# Fitting a helical minibinder to the loops of a DUF1540 protein

How does a helix grip a surface made of loops? Loops offer backbone groups that need hydrogen-bond partners alongside nonpolar side chains that favor burial, and a binder must accommodate both. Here the target is a DUF1540 domain-containing protein from Mobiluncus mulieris.

Target sequence: MTTQPVVSNCALLDCSYNHDGCQAIAMNMGVKGCTTFIALPQIGGRSVAGAVGACQKADCTFNENLECQAEAVKVGGKDGECLTYHKAA

Starting binder, 76 residues: SLSPFRIKILIMQFSDLLDLILNYIEKNGPSKKTLDIAREQLNLFRNFLKAYAKDKDVKRARKRFREYQKRFKKLQ

The predicted pose of the binder on its target:
């Protein structure tokens, strides 16, 4: 059983890793949004649900040493932002 | 700081992504947009390897990174 969160939804429909859901090996959530995003006609990743590798949003309640502790994350369509983000008090 | 396992799979992810963009350019020819994408992805990988320079998988990945740089250089 993996400890990586799954990417349960991603609204960046043009992403090479988004084939009926994110299939990235290890998605990196940068400060501004997903940095794994790439808009090419080629298919990237694996044929299984994508997983979070790291998250640079260190002030998120789910973030422990750049490793997301949520079960799943959702990625937004504007800037590839994390919709699961919750700022720690 | 990331665990060794997370570092390993992120190296795999960077490699998969660089293969995608470089394979695409090699097959279809360069454009300003695709060269900019490849350059940005190389910069991200370089910064990642620098941040975790002492990790054993990163030390091994530096050779792979240099090979990606050479591939990119040929396409400009």
């Amino acid at each position: 059983m993996t400890t990586q969160p799954v990417v349960s939804n991603c609204a960046l429909l043009d992403c090479s890793y988004n084939h009926d859901g994110c299939q990235a090996i290890a998605m990196n959530m940068g400060v501004k949004g997903c940095t794994t995003f790439i808009a090419l006609p080629q298919i990237g990743g694996r044929s299984v649900a994508g997983a979070v590798g790291a998250c640079q949003k260190a002030d998120c309640t789910f973030n422990e040493n750049l490793e997301c502790q949520a079960e799943a994350v959702k990625v937004g369509g504007k800037d590839g932002e994390c919709l699961t983000y919750h700022k720690a008090a | 700081s990331l665990s060794p396992f997370r570092i390993k799979i992120l190296i795999m992810q960077f490699s998969d992504l660089l293969d995608l963009i470089l394979n695409y350019i090699e097959k279809n020819g360069p454009s300003k947009k695709t060269l900019d994408i490849a350059r940005e992805q190389l910069n991200l990988f370089r910064n990642f390897l620098k941040a975790y320079a002492k990790d054993k998988d990163v030390k091994r990945a530096r050779k792979r990174f240099r090979e990606y740089q050479k591939r990119f250089k040929k396409l400009q």

Every structure and every mutation's effect comes from computation, with nothing measured. Each variant carries one binder mutation and is compared with the parent, the best design so far.

## I9→L

Problem: Does branching matter at this first-helix position?

Solution: I9→L is predicted to be harmless. Isoleucine packs against target Q4 and A26, while leucine keeps only Q4, apparently at little cost. The parent stays.

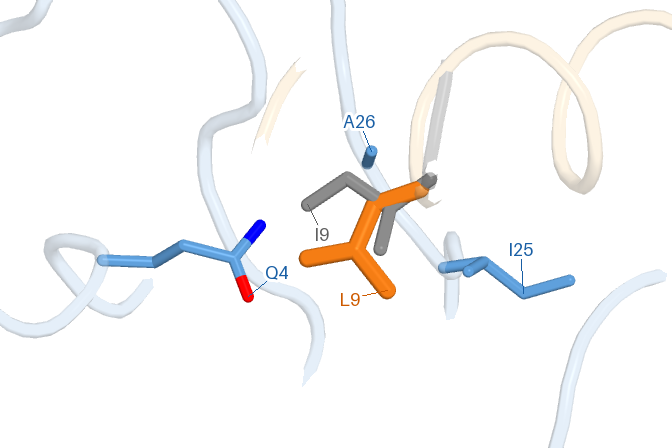
I9→L near target Q4, I25 and A26, with the old side chain gray, the new orange and target residues blue. The close-ups each come from a single predicted structure, whose polar contacts are dashed; some don't hold up in repeat predictions, and the text doesn't count them.

## L10→D

Problem: Can a carboxylate replace a packed leucine?

Solution: L10→D makes no predicted difference and is not kept. Packing on target A26 and G53 gives way to a hydrogen bond with the target's A54 backbone, perhaps an even trade.

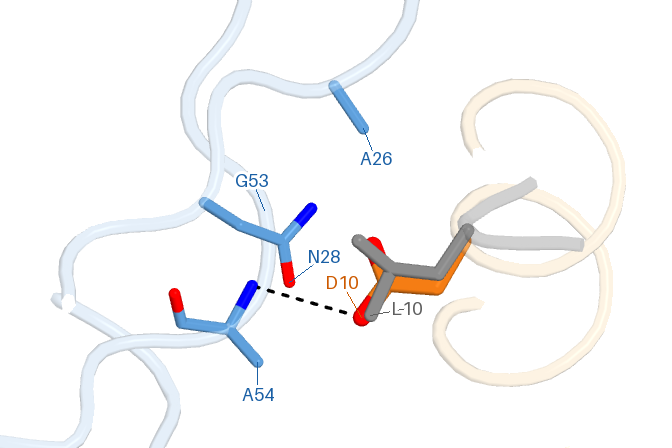
L10→D beside target A26, G53 and A54.

## R6→N

Problem: What happens when a short amide replaces a salt-bridging arginine?

Solution: R6→N comes out ahead in the prediction and becomes the parent. The salt bridge to target E67 goes, but asparagine still packs there, keeps the hydrogen bond to the target's G53 backbone and adds one to target Q4. Binder L2 also reaches E67, so the shorter side chain may allow a closer fit.

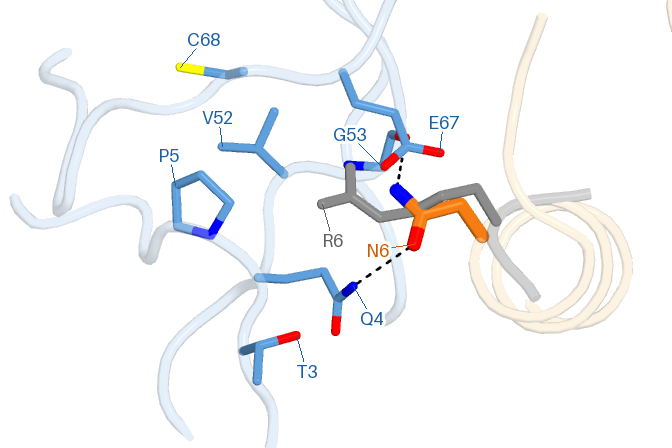
R6→N among target Q4, G53 and E67.

## L2→N

Problem: Can the binder's N-terminal loop take an amide too?

Solution: L2→N is predicted to be very harmful and is dropped. Leucine rests on target A54, L66 and E67, whereas asparagine finds no lasting partner. Binder S3 loses its hydrogen bonds to E67 too, suggesting that leucine anchors the loop.

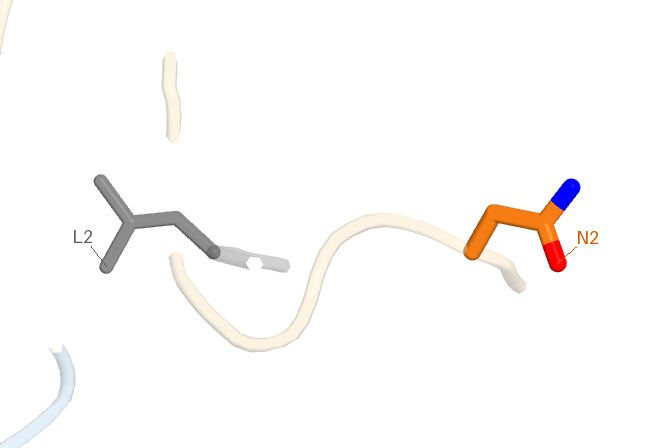
L2→N, with the old binder overlaid on the new pose.

## S3→Y

Problem: How does a much larger hydroxyl-bearing residue fare next door?

Solution: S3→Y falls far behind in the prediction, so serine stays. Serine hydrogen-bonds to target E67 through backbone and side chain. Tyrosine holds neither bond, and binder L2 loses its packing, so the two positions seem interdependent.

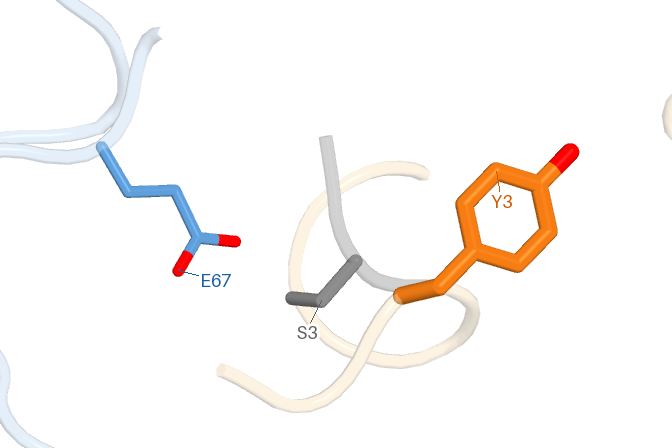
S3→Y beside target E67.

## A51→M

Problem: Does extra bulk matter on the second helix?

Solution: The prediction is level for A51→M. Neither residue steadily touches the target, and alanine stays.

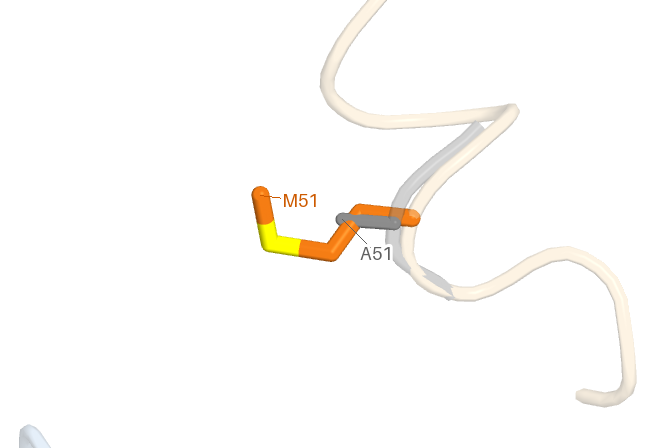
A51→M in close-up.

## Q13→W

Problem: Can an aromatic ring stand in for the central glutamine?

Solution: Q13→W comes out far behind in the prediction and is discarded. Glutamine hydrogen-bonds to target Y17 and the backbone of target I25 and A26, while packing on these and T36. Tryptophan probably cannot fit or reproduce that network, though the variant's placement is too uncertain to interpret its contacts.

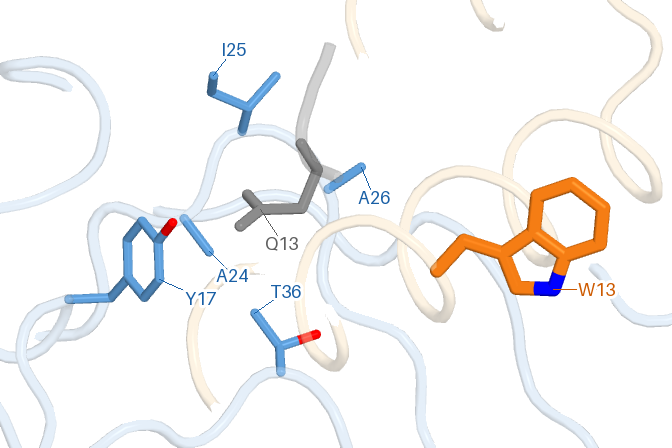
Q13→W overlaid on the parent's pose, near target Y17, I25, A26 and T36.

## L2→A

Problem: Is a small nonpolar residue enough at position 2?

Solution: L2→A is predicted to do great harm, so leucine remains. Alanine leaves target A54 and L66 and only grazes E67, while binder S3 and N6 each lose a hydrogen bond. Taken with L2→N, this suggests a need for nonpolar bulk.

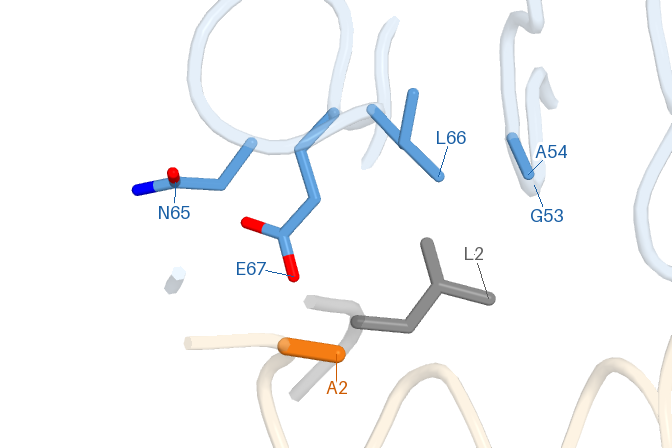
L2→A near target A54, L66 and E67.

## L17→D

Problem: What does a charge do in the middle of the interface?

Solution: L17→D is predicted to be helpful and becomes the parent. Leucine packs on target Y17, T36 and I38. Aspartate retains only the I38 packing, but adds a side-chain hydrogen bond to Y17 alongside the existing backbone one. Binder D16 also gains a salt bridge with target R46, while binder N6 loses its bond to target Q4. The new polar pairings plausibly outweigh the losses.

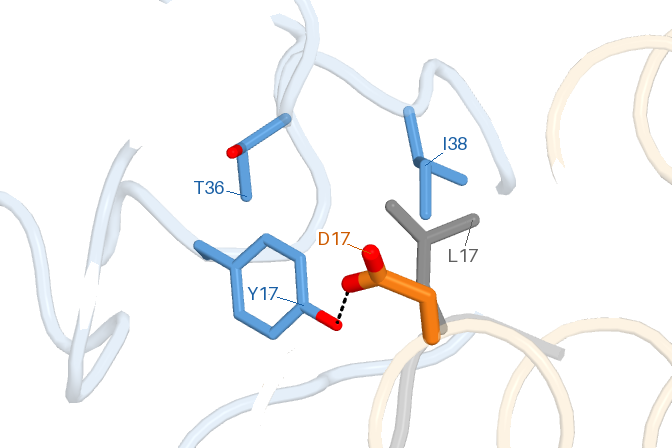
L17→D among target Y17, T36 and I38.

## E40→K

Problem: Does reversing a second-helix charge matter?

Solution: E40→K is neutral in the prediction and is not adopted. Glutamate has no stable target contact, and lysine merely brushes target T35 and F37.

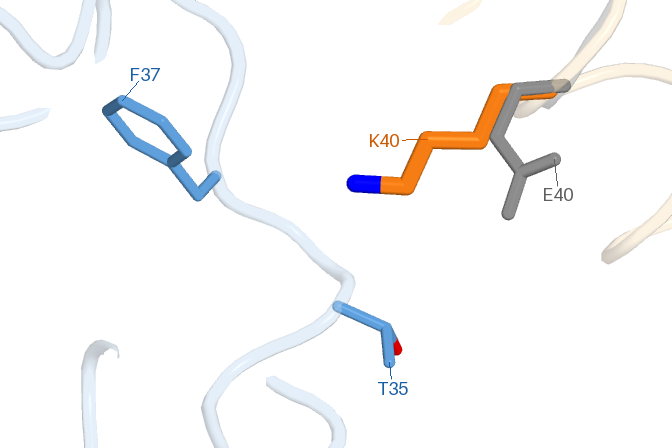
E40→K near target T35 and F37.

## A51→M with D17 present

Problem: Does methionine behave differently in this parent?

Solution: A51→M again leaves the prediction level. Neither side chain engages the target, and the parent stands.

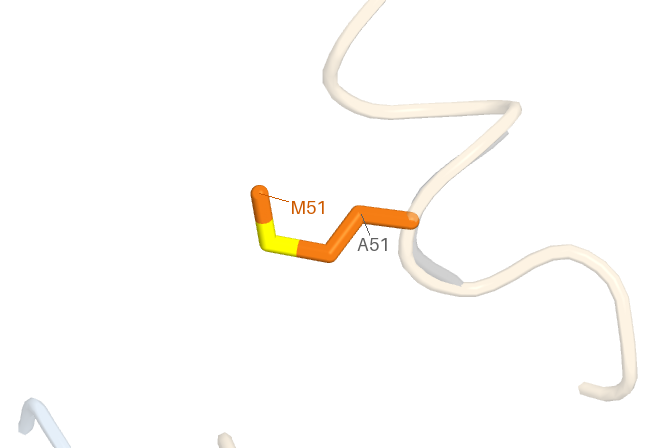
A51→M in the D17 background.

## N47→D

Problem: What about turning a second-helix amide into an acid?

Solution: N47→D is predicted to be harmless but is not kept. Neither residue has a lasting target partner.

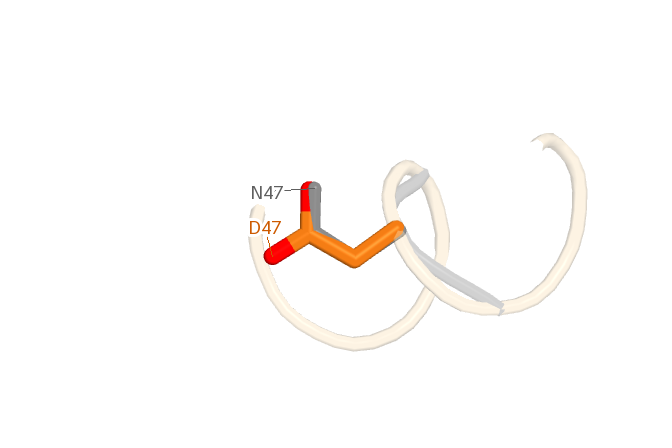
N47→D in close-up.

## F14→Y

Problem: Does a hydroxyl on this first-helix ring count?

Solution: The prediction hardly moves with F14→Y. Neither ring settles against the target, and phenylalanine stays.

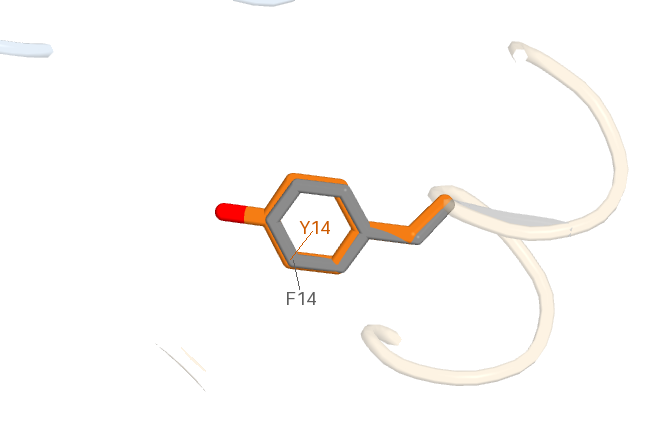
F14→Y in close-up.

## T34→S

Problem: What is threonine's methyl group worth here?

Solution: T34→S comes out even in the prediction, leaving the parent in place. Both residues just skim target L40. Binder K33 gains contact with target A39 as binder Q41 loses target I38.

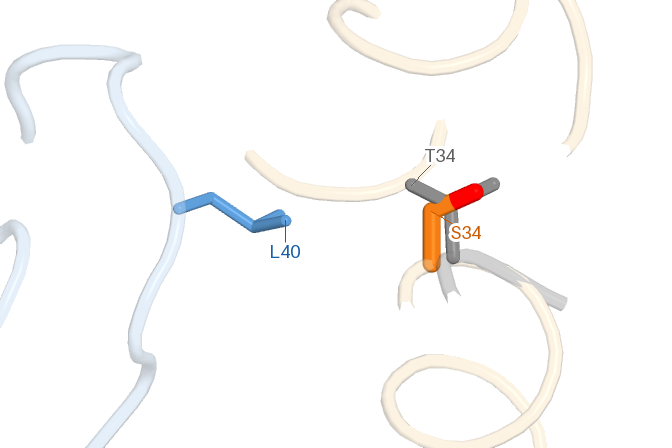
T34→S beside target L40.

## I11→V

Problem: Can position 11 be shortened?

Solution: I11→V is predicted to be harmless, though isoleucine is retained. Neither residue consistently meets the target.

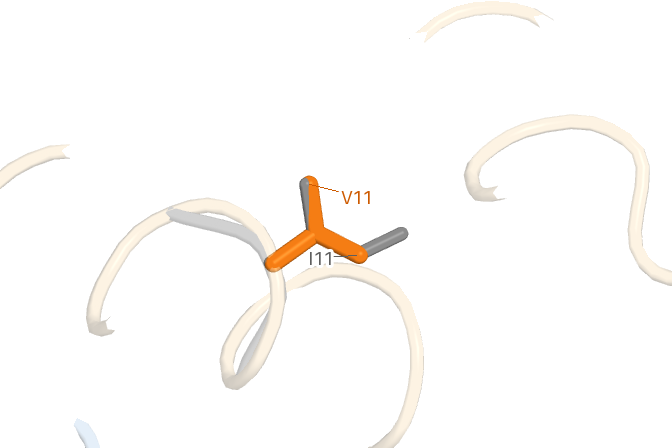
I11→V in close-up.

## I7→V

Problem: What does the same trim do one turn earlier?

Solution: I7→V ties with the parent in the prediction and is set aside. Neither residue holds a target contact, and binder Q41 slips off target I38 without evident cost.

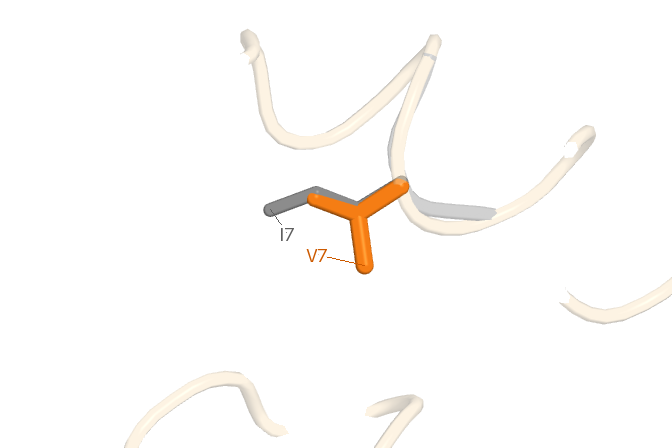
I7→V in close-up.

## I9→F

Problem: How does a ring suit position 9?

Solution: I9→F has no clear predicted effect, so isoleucine stays. It packs on target Q4, I25 and A26, which phenylalanine only grazes. Like I9→L, this suggests a tolerant position.

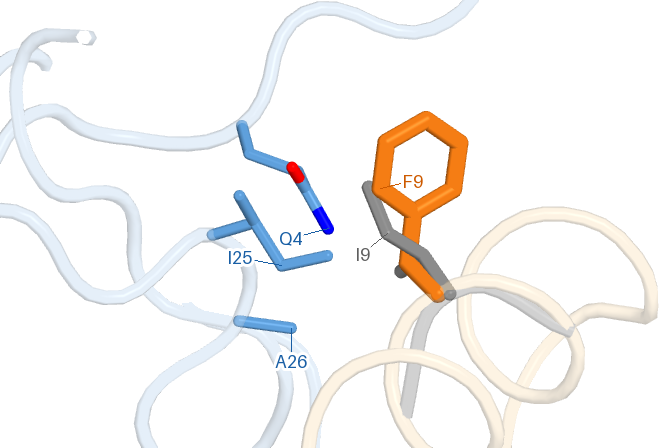
I9→F near target Q4, I25 and A26.

## M12→Q

Problem: Can a polar chain of similar length replace methionine?

Solution: M12→Q is predicted to be harmless and is not adopted. Packing on target I25 becomes glancing contact with target I25 and R46, so that packing seems dispensable.

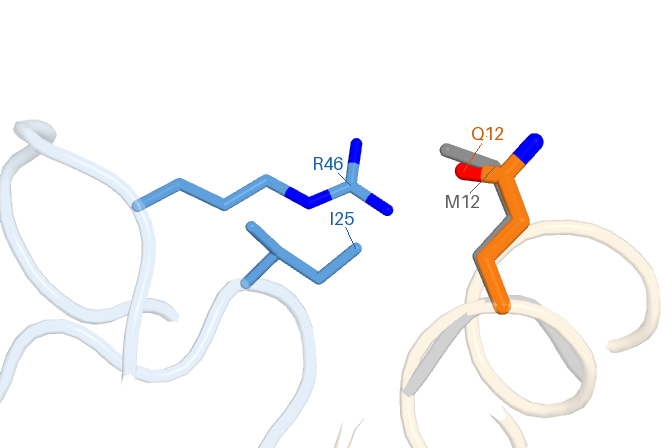
M12→Q near target I25 and R46.

## What this target wants

The best design carries R6→N and L17→D. It comes out far ahead of the start in the prediction, with a confidently modelled interface.

Final binder: SLSPFNIKILIMQFSDDLDLILNYIEKNGPSKKTLDIAREQLNLFRNFLKAYAKDKDVKRARKRFREYQKRFKKLQ

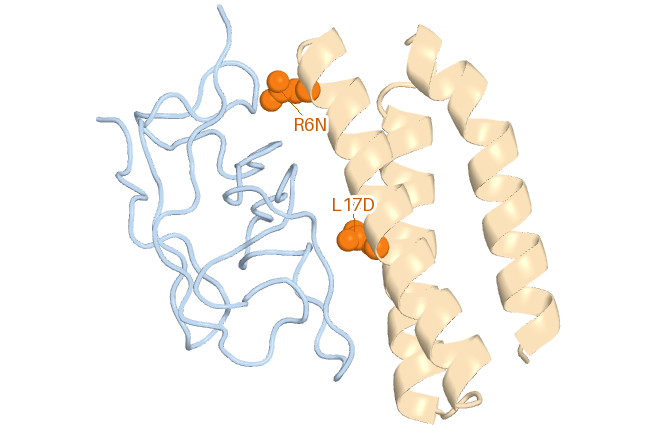
The final complex, with the target pale blue, the binder pale orange and the R6→N and L17→D side chains as orange spheres.

The predictions favor a binder loop with bulky, nonpolar L2 against target A54 and L66, and small S3 hydrogen-bonding to target E67. Along the first helix they favor compact polar groups: N6 at the target's G53 backbone, Q13 at target Y17 and the I25 and A26 backbone, and D17 at target Y17.

Binder D16 pairs with target R46, and binder L20, I21 and Y24 pack along the target loop from I38 to G44, although no variant tests these positions. Binder positions 9, 10 and 12 tolerate the substitutions tried, and mutations with little or no target contact bring no predicted gain. The changes to avoid, by these predictions, are a small or polar residue at position 2 and a large aromatic at position 3 or 13.